Side-chain edits in a minibinder against barrier-to-autointegration factor

The binder covers a largely helical patch on barrier-to-autointegration factor from ray-finned fish (Actinopterygii). This surface mixes hydrophobic and polar side chains and is bordered by loops. All structures and binding effects here are model predictions, and experiments might show otherwise.

Target sequence: MSTTSRKYATFVSEPMLNKSVRAVPGVGDVLGRRLETRQHSQATNLLGVYLQTGRNQNKFCHWMNENCGANRQQASRSFKAMSEWSDQNL

Starting binder sequence: MSLEEEEEVIKGILNNLKVFEGLPKVSIKEMKRFLKHNTLPEYAEVLKDMNKILDKVDKKNGKEEYDPKKLIKELEKEVEKYIKKKRNQ

Predicted complex (target, then binder):
């Protein structure tokens, strides 16, 4: 992989507070809409999931699949973004 | 839920508050509101314990607003005390 997407680079390099869940890499319009209906409209909601599932990729991806229908590729992208952001900021 | 899982969850809840470290100030009310919105519903009992810790620190210091970095550092100490107390019960 020779380049990181603009969405990914922006997300991991910026403060997370008050960002929409749709700003999270791997979360597009369909997944975002589903997460919003489940009270997960902000990026910090998914940070909470990441942290409370122990920073564990399998647990995080399972939660994403169960709660918004994310496939493994989408959920893994979100996980990696949360992990990288957390390594820099937490 | 096992004791180790509870410890992991409360540390996760505490770590979520670090998003406030980019701001000059925060209130306990703001932190409680944030945690209500950002904690999974299956961990409501752990959130209840974290809110008691927030109340303890707030009562001890009695400020309208806090420096988030200093407040979180104090909260980290209180969470560790809570964990040690649970391990010894």
């Amino acid at each position: 992989m020779s380049t990181t997407s603009r969405k990914y680079a922006t997300f991991v390099s910026e403060p997370m507070l008050n960002k929409s869940v749709r700003a999270v890499p791997g979360v597009g319009d369909v997944l975002g809409r589903r997460l919003e209906t489940r009270q997960h409209s902000q990026a910090t909601n998914l940070l909470g999931v990441y942290l409370q599932t122990g920073r564990n990729q399998n647990k995080f991806c399972h939660w994403m699949n169960e709660n918004c229908g994310a496939n493994r590729q989408q959920a893994s992208r979100s996980f990696k973004a949360m992990s990288e952001w957390s390594d820099q900021n937490l | 839920m096992s004791l180790e899982e509870e410890e992991e969850v409360i540390k996760g809840i505490l770590n979520n508050l670090k998003v406030f470290e980019g701001l000059p100030k925060v209130s306990i009310k703001e932190m409680k509101r944030f945690l209500k919105h950002n904690t999974l519903p299956e961990y409501a009992e752990v959130l209840k314990d974290m809110n008691k810790i927030l109340d303890k620190v707030d009562k001890k210091n009695g400020k309208e607003e806090y420096d988030p970095k200093k407040l979180i550092k104090e909260l980290e100490k209180e969470v560790e005390k809570y964990i040690k107390k649970k391990r010894n019960q």

The binder has 89 residues and meets the target through its first two helices and the loops that follow them. Each variant makes one edit to the current lead, which at the outset is the starting design.

The first edit, E8I, replaces Glu8 in the binder's first helix, a residue that only grazes target Gly54. Carrying E8I, the binder is predicted to be severely impaired in binding relative to the current lead. No reliable bound pose emerges. So slight a contact does not explain the loss, although isoleucine may be ill suited to a site at the rim of the interface.

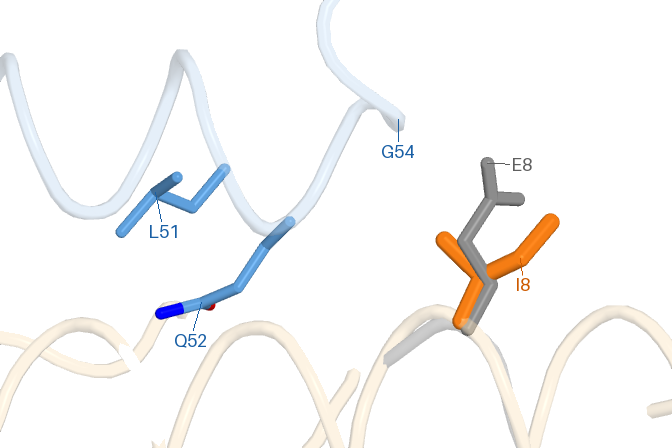
E8I overlaid on the lead's pose near target Leu51, Gln52 and Gly54, with the old side chain gray, the new one orange and target residues blue. Only one of the repeated predictions is pictured each time, with dashes for its possible hydrogen bonds; the text counts only contacts that most of the models share.

M50F alters Met50 in the binder's third helix, which has no consistent contact with the target. As a result of the edit, predicted affinity decreases sharply, and the model cannot place the binder with confidence. The cause is presumably indirect: a rigid ring in place of flexible methionine could disturb packing between the binder's helices.

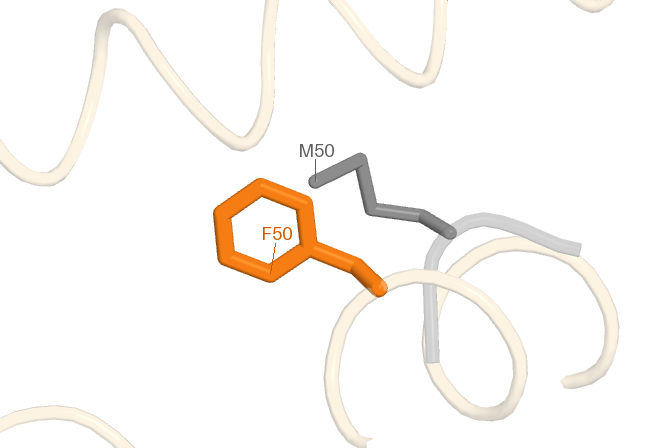
M50F, with no target residue near enough to be drawn.

I13M changes Ile13 of the binder's first helix, which rests against target Gln52. The mutant should bind the target far less avidly than the current lead. Its pose is uncertain. Methionine is also hydrophobic, so the compact, branched shape of isoleucine may be what matters here.

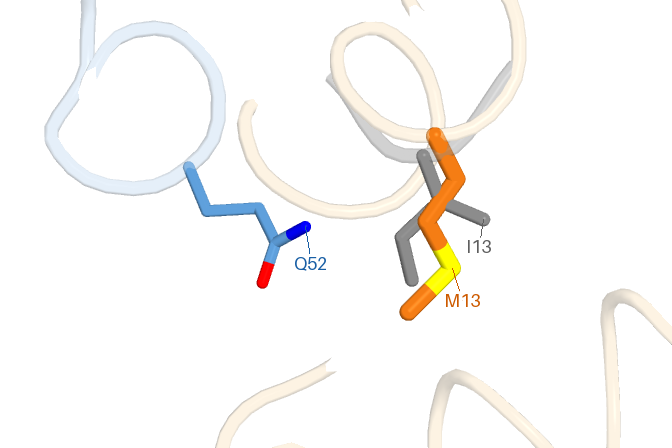
I13M overlaid on the lead's pose beside target Gln52.

E8V returns to binder Glu8 and its glancing contact with target Gly54. Predicted binding by this variant trails that of the current lead by a wide margin, with no dependable pose. Like isoleucine, valine removes a charge and branches close to the backbone, which may unsettle the helix.

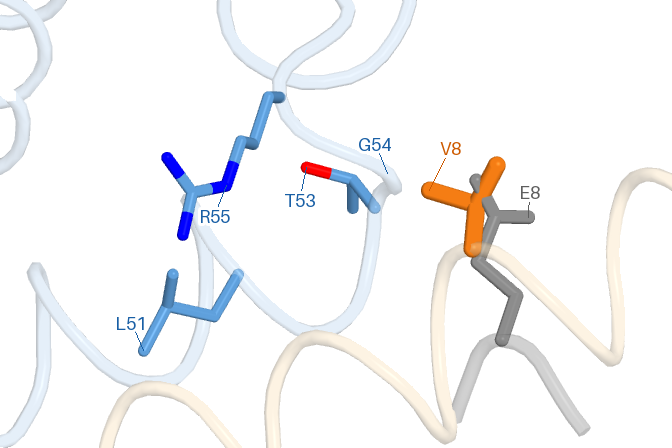
E8V overlaid on the lead's pose near target Leu51, Thr53, Gly54 and Arg55.

F34M replaces Phe34 in the binder's second helix, whose ring lies against target Thr44. Carrying this edit, the binder is expected to be greatly impaired in binding compared with the current lead. No convincing complex is obtained. A narrow, flexible chain probably cannot reproduce the broad packing face of the ring.

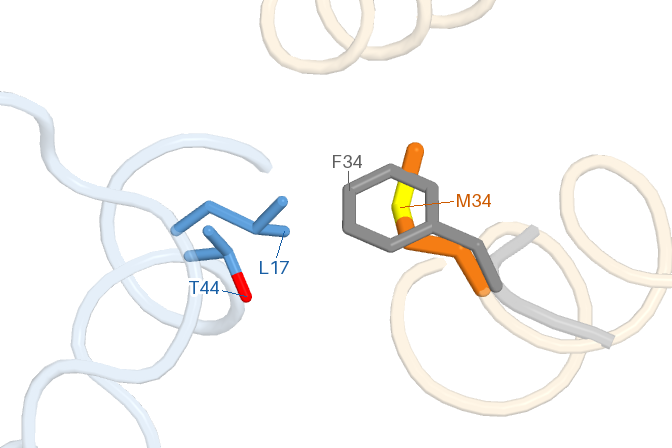
F34M overlaid on the lead's pose with target Leu17 and Thr44.

L40Y alters Leu40, in the loop after the binder's second helix. This leucine nestles against target Val49 and Trp63 and forms a backbone hydrogen bond with Gln52. With the edit, computed affinity falls steeply, and the binding mode is unresolved. Tyrosine may be too long and polar for this hydrophobic spot.

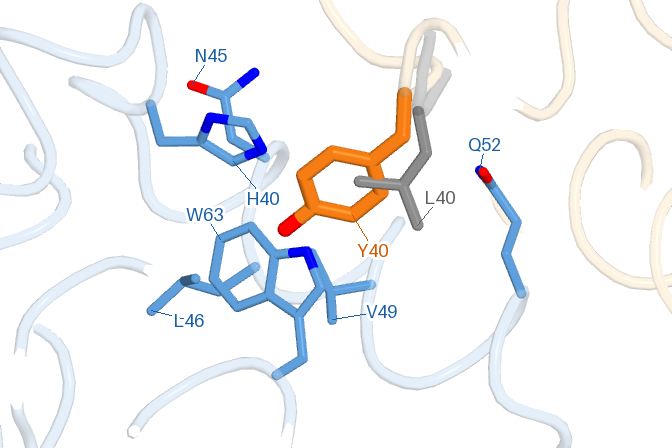
L40Y overlaid on the lead's pose among target residues including Val49, Gln52 and Trp63.

N38D edits Asn38 in the binder's second helix. This residue packs against target Thr44, hydrogen-bonds to Thr44 and to Asn45, including the latter's backbone, and bonds through its own backbone to Gln52. The mutant should bind much less avidly than the current lead, and it has no trustworthy pose. Aspartate has nearly the same shape but is charged and lacks the amide donor, so it probably cannot sustain this network.

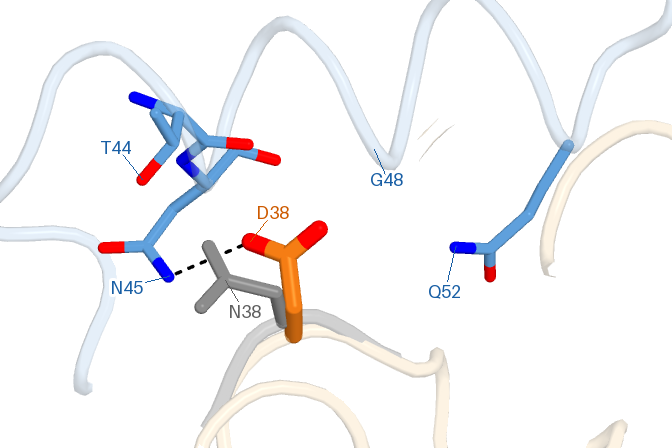
N38D with target Thr44, Asn45, Gly48 and Gln52.

V9A shortens Val9 in the binder's first helix, which just brushes target Gln52. Modelled binding trails that of the current lead, plainly though not drastically. The pose is again uncertain. Valine contributes little direct contact, so its methyl groups may instead support the binder's local packing.

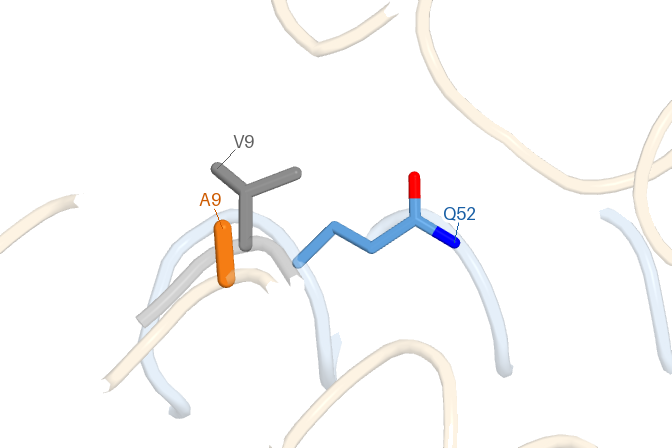
V9A beside target Gln52.

N38Y puts an aromatic ring in place of binder Asn38, the partner of target Thr44, Asn45 and Gln52. Carrying it, the binder is predicted to be heavily impaired relative to the current lead, and no credible pose is found. Tyrosine can donate a hydrogen bond, but its hydroxyl probably lies too far out to stand in for the amide.

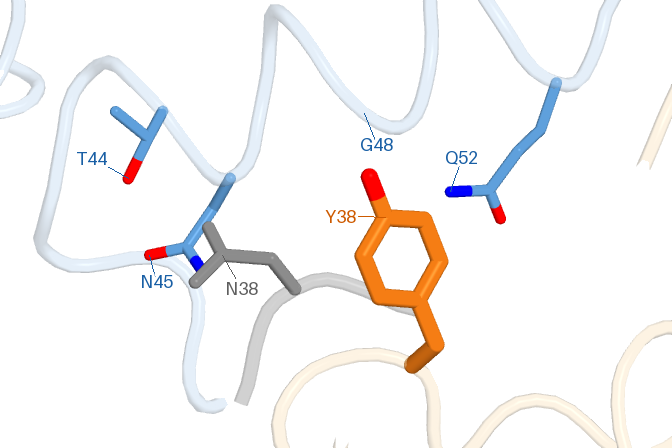
N38Y overlaid on the lead's pose with target Thr44, Asn45, Gly48 and Gln52.

E8K reverses the charge of binder Glu8, at the fringe of the site near target Gly54. As a result, predicted affinity decreases, though less than with isoleucine or valine. The binder's placement remains doubtful. Lysine is polar and favors helices, which may soften the loss, but the pattern suggests that glutamate's negative charge is also useful.

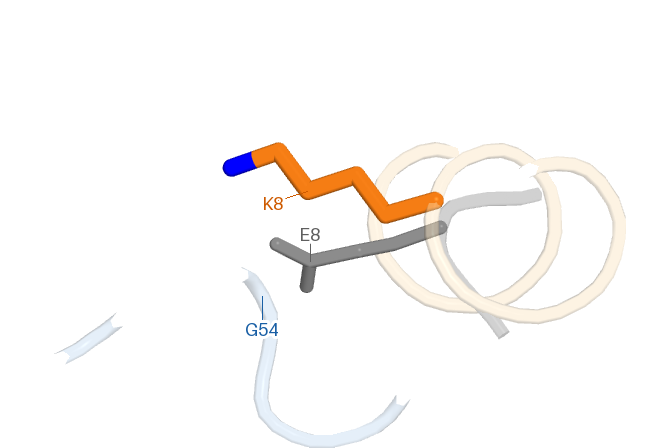
E8K near target Gly54.

V9H introduces an imidazole ring at binder Val9, which lies in light contact with target Gln52. The mutant should bind far less avidly than the current lead, and the model settles on no pose. Taken with alanine, this suggests that the position needs a modest hydrophobic group and tolerates polar bulk even less than truncation.

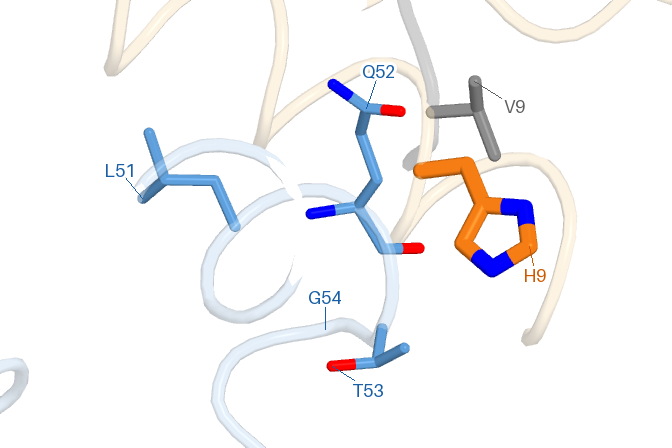
V9H overlaid on the lead's pose near target Leu51, Gln52, Thr53 and Gly54.

Y43R replaces Tyr43, a binder loop residue that leans on target Gln52. Predicted binding falls far behind that of the current lead, without a reliable pose. A flat ring plausibly cradles the glutamine better than a mobile, charged side chain does.

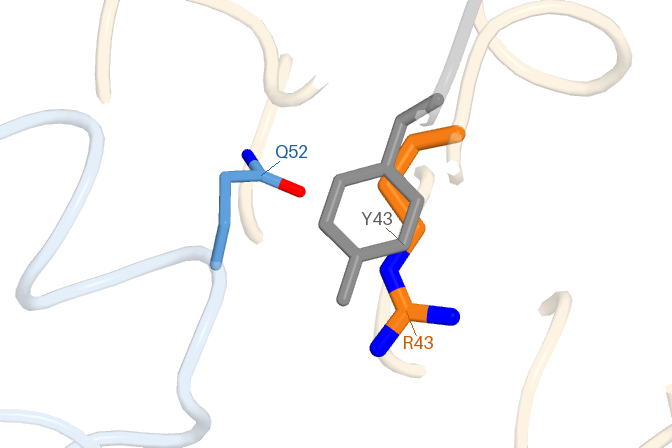
Y43R beside target Gln52.

L40H revisits binder Leu40, which contacts target Val49 and Trp63 and makes a backbone hydrogen bond with Gln52. Carrying L40H, the binder is expected to be severely impaired against the current lead, and its pose cannot be assigned. Histidine is smaller than tyrosine, so polarity or a flat shape, beyond size alone, seems to suit this site poorly.

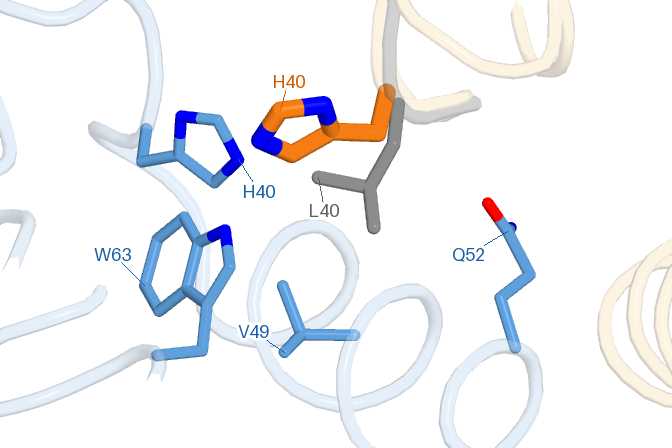
L40H overlaid on the lead's pose with target His40, Val49, Gln52 and Trp63.

H37Q changes His37 in the binder's second helix, whose backbone hydrogen-bonds to target Asn45. As a result of the edit, predicted affinity increases greatly, and this variant becomes the current lead. Gln37 keeps the backbone bond, while binder Phe34 now also packs against target Leu17. Flexible glutamine may let the helix seat more closely, although the contacts only partly account for so large a gain.

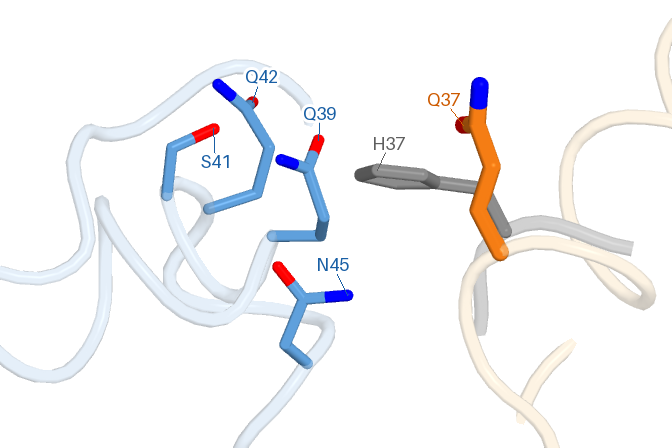
H37Q with target Gln39, Ser41, Gln42 and Asn45.

N38L, made with H37Q in place, swaps a hydrophobic side chain for binder Asn38, which bonds to target Thr44, Asn45 and Gln52. The mutant should bind far less avidly than the current lead, and no dependable pose results. Leucine is similar in size, but its side chain forms no hydrogen bonds. Together with aspartate and tyrosine, it points to a need for the short, neutral amide itself.

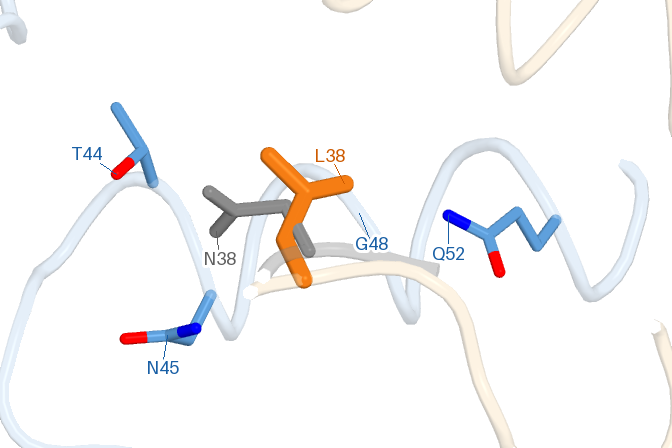
N38L with target Thr44, Asn45, Gly48 and Gln52.

N16L replaces Asn16 in the binder's first helix, which packs against target Leu51. Predicted binding by this variant clearly surpasses that of the current lead, and the edit is carried forward alongside H37Q. Leu16 retains the Leu51 contact and extends to target Leu47 and Gly48. Glycine leaves room between the target's leucines, and a nonpolar side chain probably fills it better than an amide.

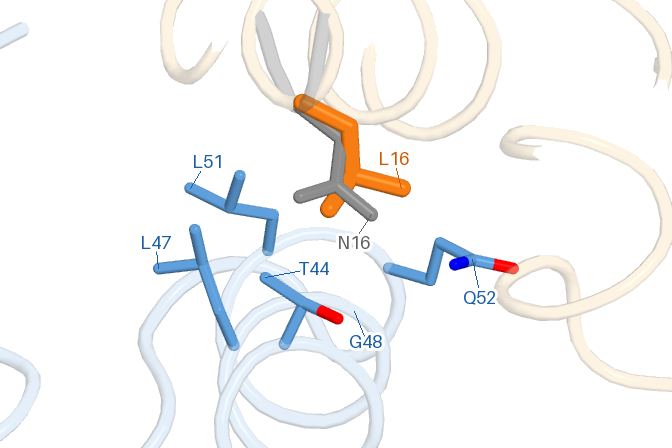
N16L with target Thr44, Leu47, Gly48, Leu51 and Gln52.

N15Y enlarges the neighboring binder residue, Asn15, which only skims target Leu51, Arg55 and Leu90. Carrying it, the binder is essentially unchanged in predicted binding, and the current lead is retained. Tyr15 touches the same residues just as lightly, so the ring apparently finds nothing to settle into.

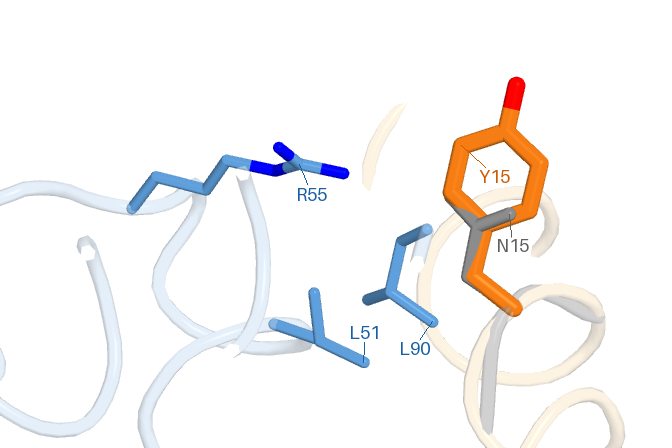
N15Y near target Leu51, Arg55 and Leu90.

L40P alters binder Leu40, which in the current lead packs against target Gln52 and Trp63 and keeps its backbone hydrogen bond with Gln52. With this edit, computed affinity drops sharply. Pro40 loses those interactions and meets target Val49 instead, while binder Thr39 comes to rest on Gln52. Proline is nonpolar, but its short reach and missing backbone NH probably keep it from doing leucine's job.

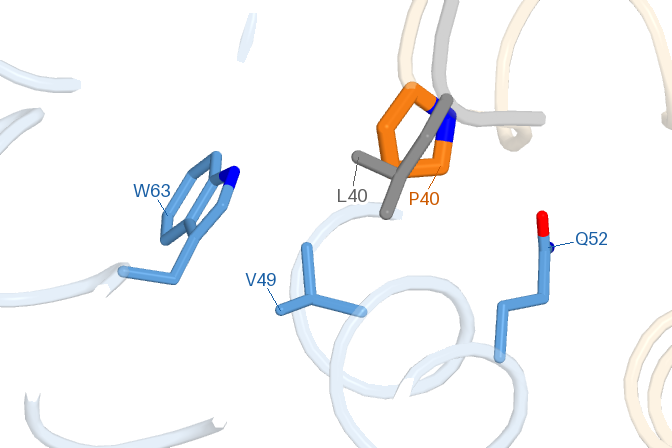
L40P with target Val49, Gln52 and Trp63.

T39G removes the side chain of binder loop residue Thr39, which is in marginal contact with target Gln52. The mutant should bind about as well as the current lead, and the edit is not kept. Gly39 remains in faint contact with Gln52, and binder Asn15 now packs against target Leu51. The threonine side chain appears to contribute little.

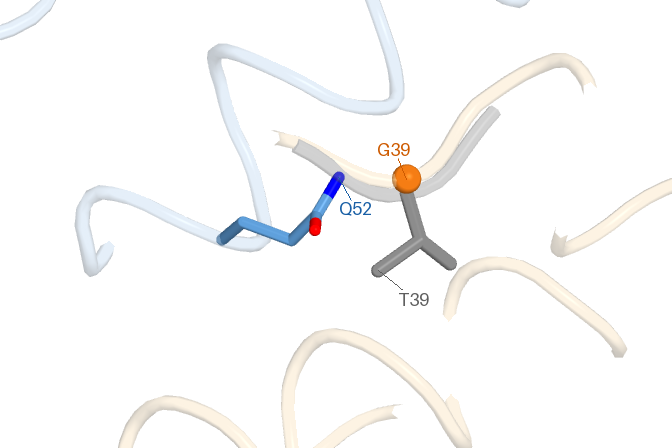
T39G beside target Gln52.

The best design overall carries H37Q and N16L. It is predicted to bind far better than the starting design, and its interface is modelled with confidence.

Final binder sequence: MSLEEEEEVIKGILNLLKVFEGLPKVSIKEMKRFLKQNTLPEYAEVLKDMNKILDKVDKKNGKEEYDPKKLIKELEKEVEKYIKKKRNQ

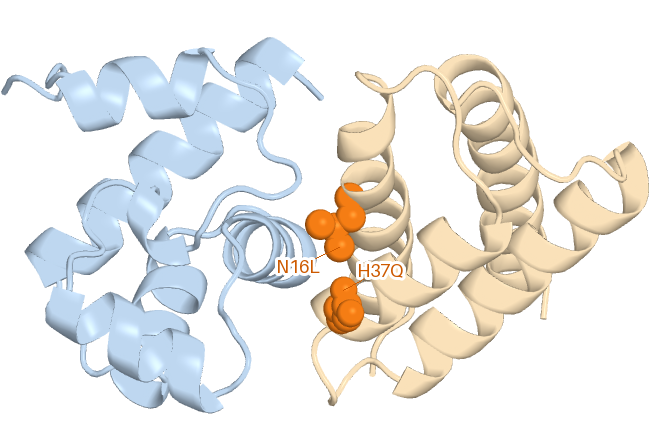
The final complex, with the target pale blue, the binder pale orange and the side chains changed by H37Q and N16L as orange spheres.

The predictions favor a binder that joins a precise polar anchor to close-fitting hydrophobic contacts. The anchor is binder Asn38, a short, neutral amide bonded to target Thr44 and Asn45, with glutamine preferred to histidine at binder position 37. Target Gln52 is best enclosed by the binder's branched Ile13, aromatic Tyr43 and aliphatic Leu40, which also reaches target Trp63. Binder position 16 favors leucine against target Leu47, Gly48 and Leu51, and position 34 favors phenylalanine against target Leu17 and Thr44. Binder Val19, Phe20 and Leu23 also cover target Leu17, and Lys18 meets target Leu90, although none of these was varied.

In the binder, the predictions disfavor charge, bulk or lost hydrogen bonding at position 38, polar rings or proline at 40, methionine at 13 or 34, and arginine at 43. Glu8, Val9 and Met50 are best left in place despite having little or no contact with the target, whereas positions 15 and 39 accept the edits tried without predicted benefit.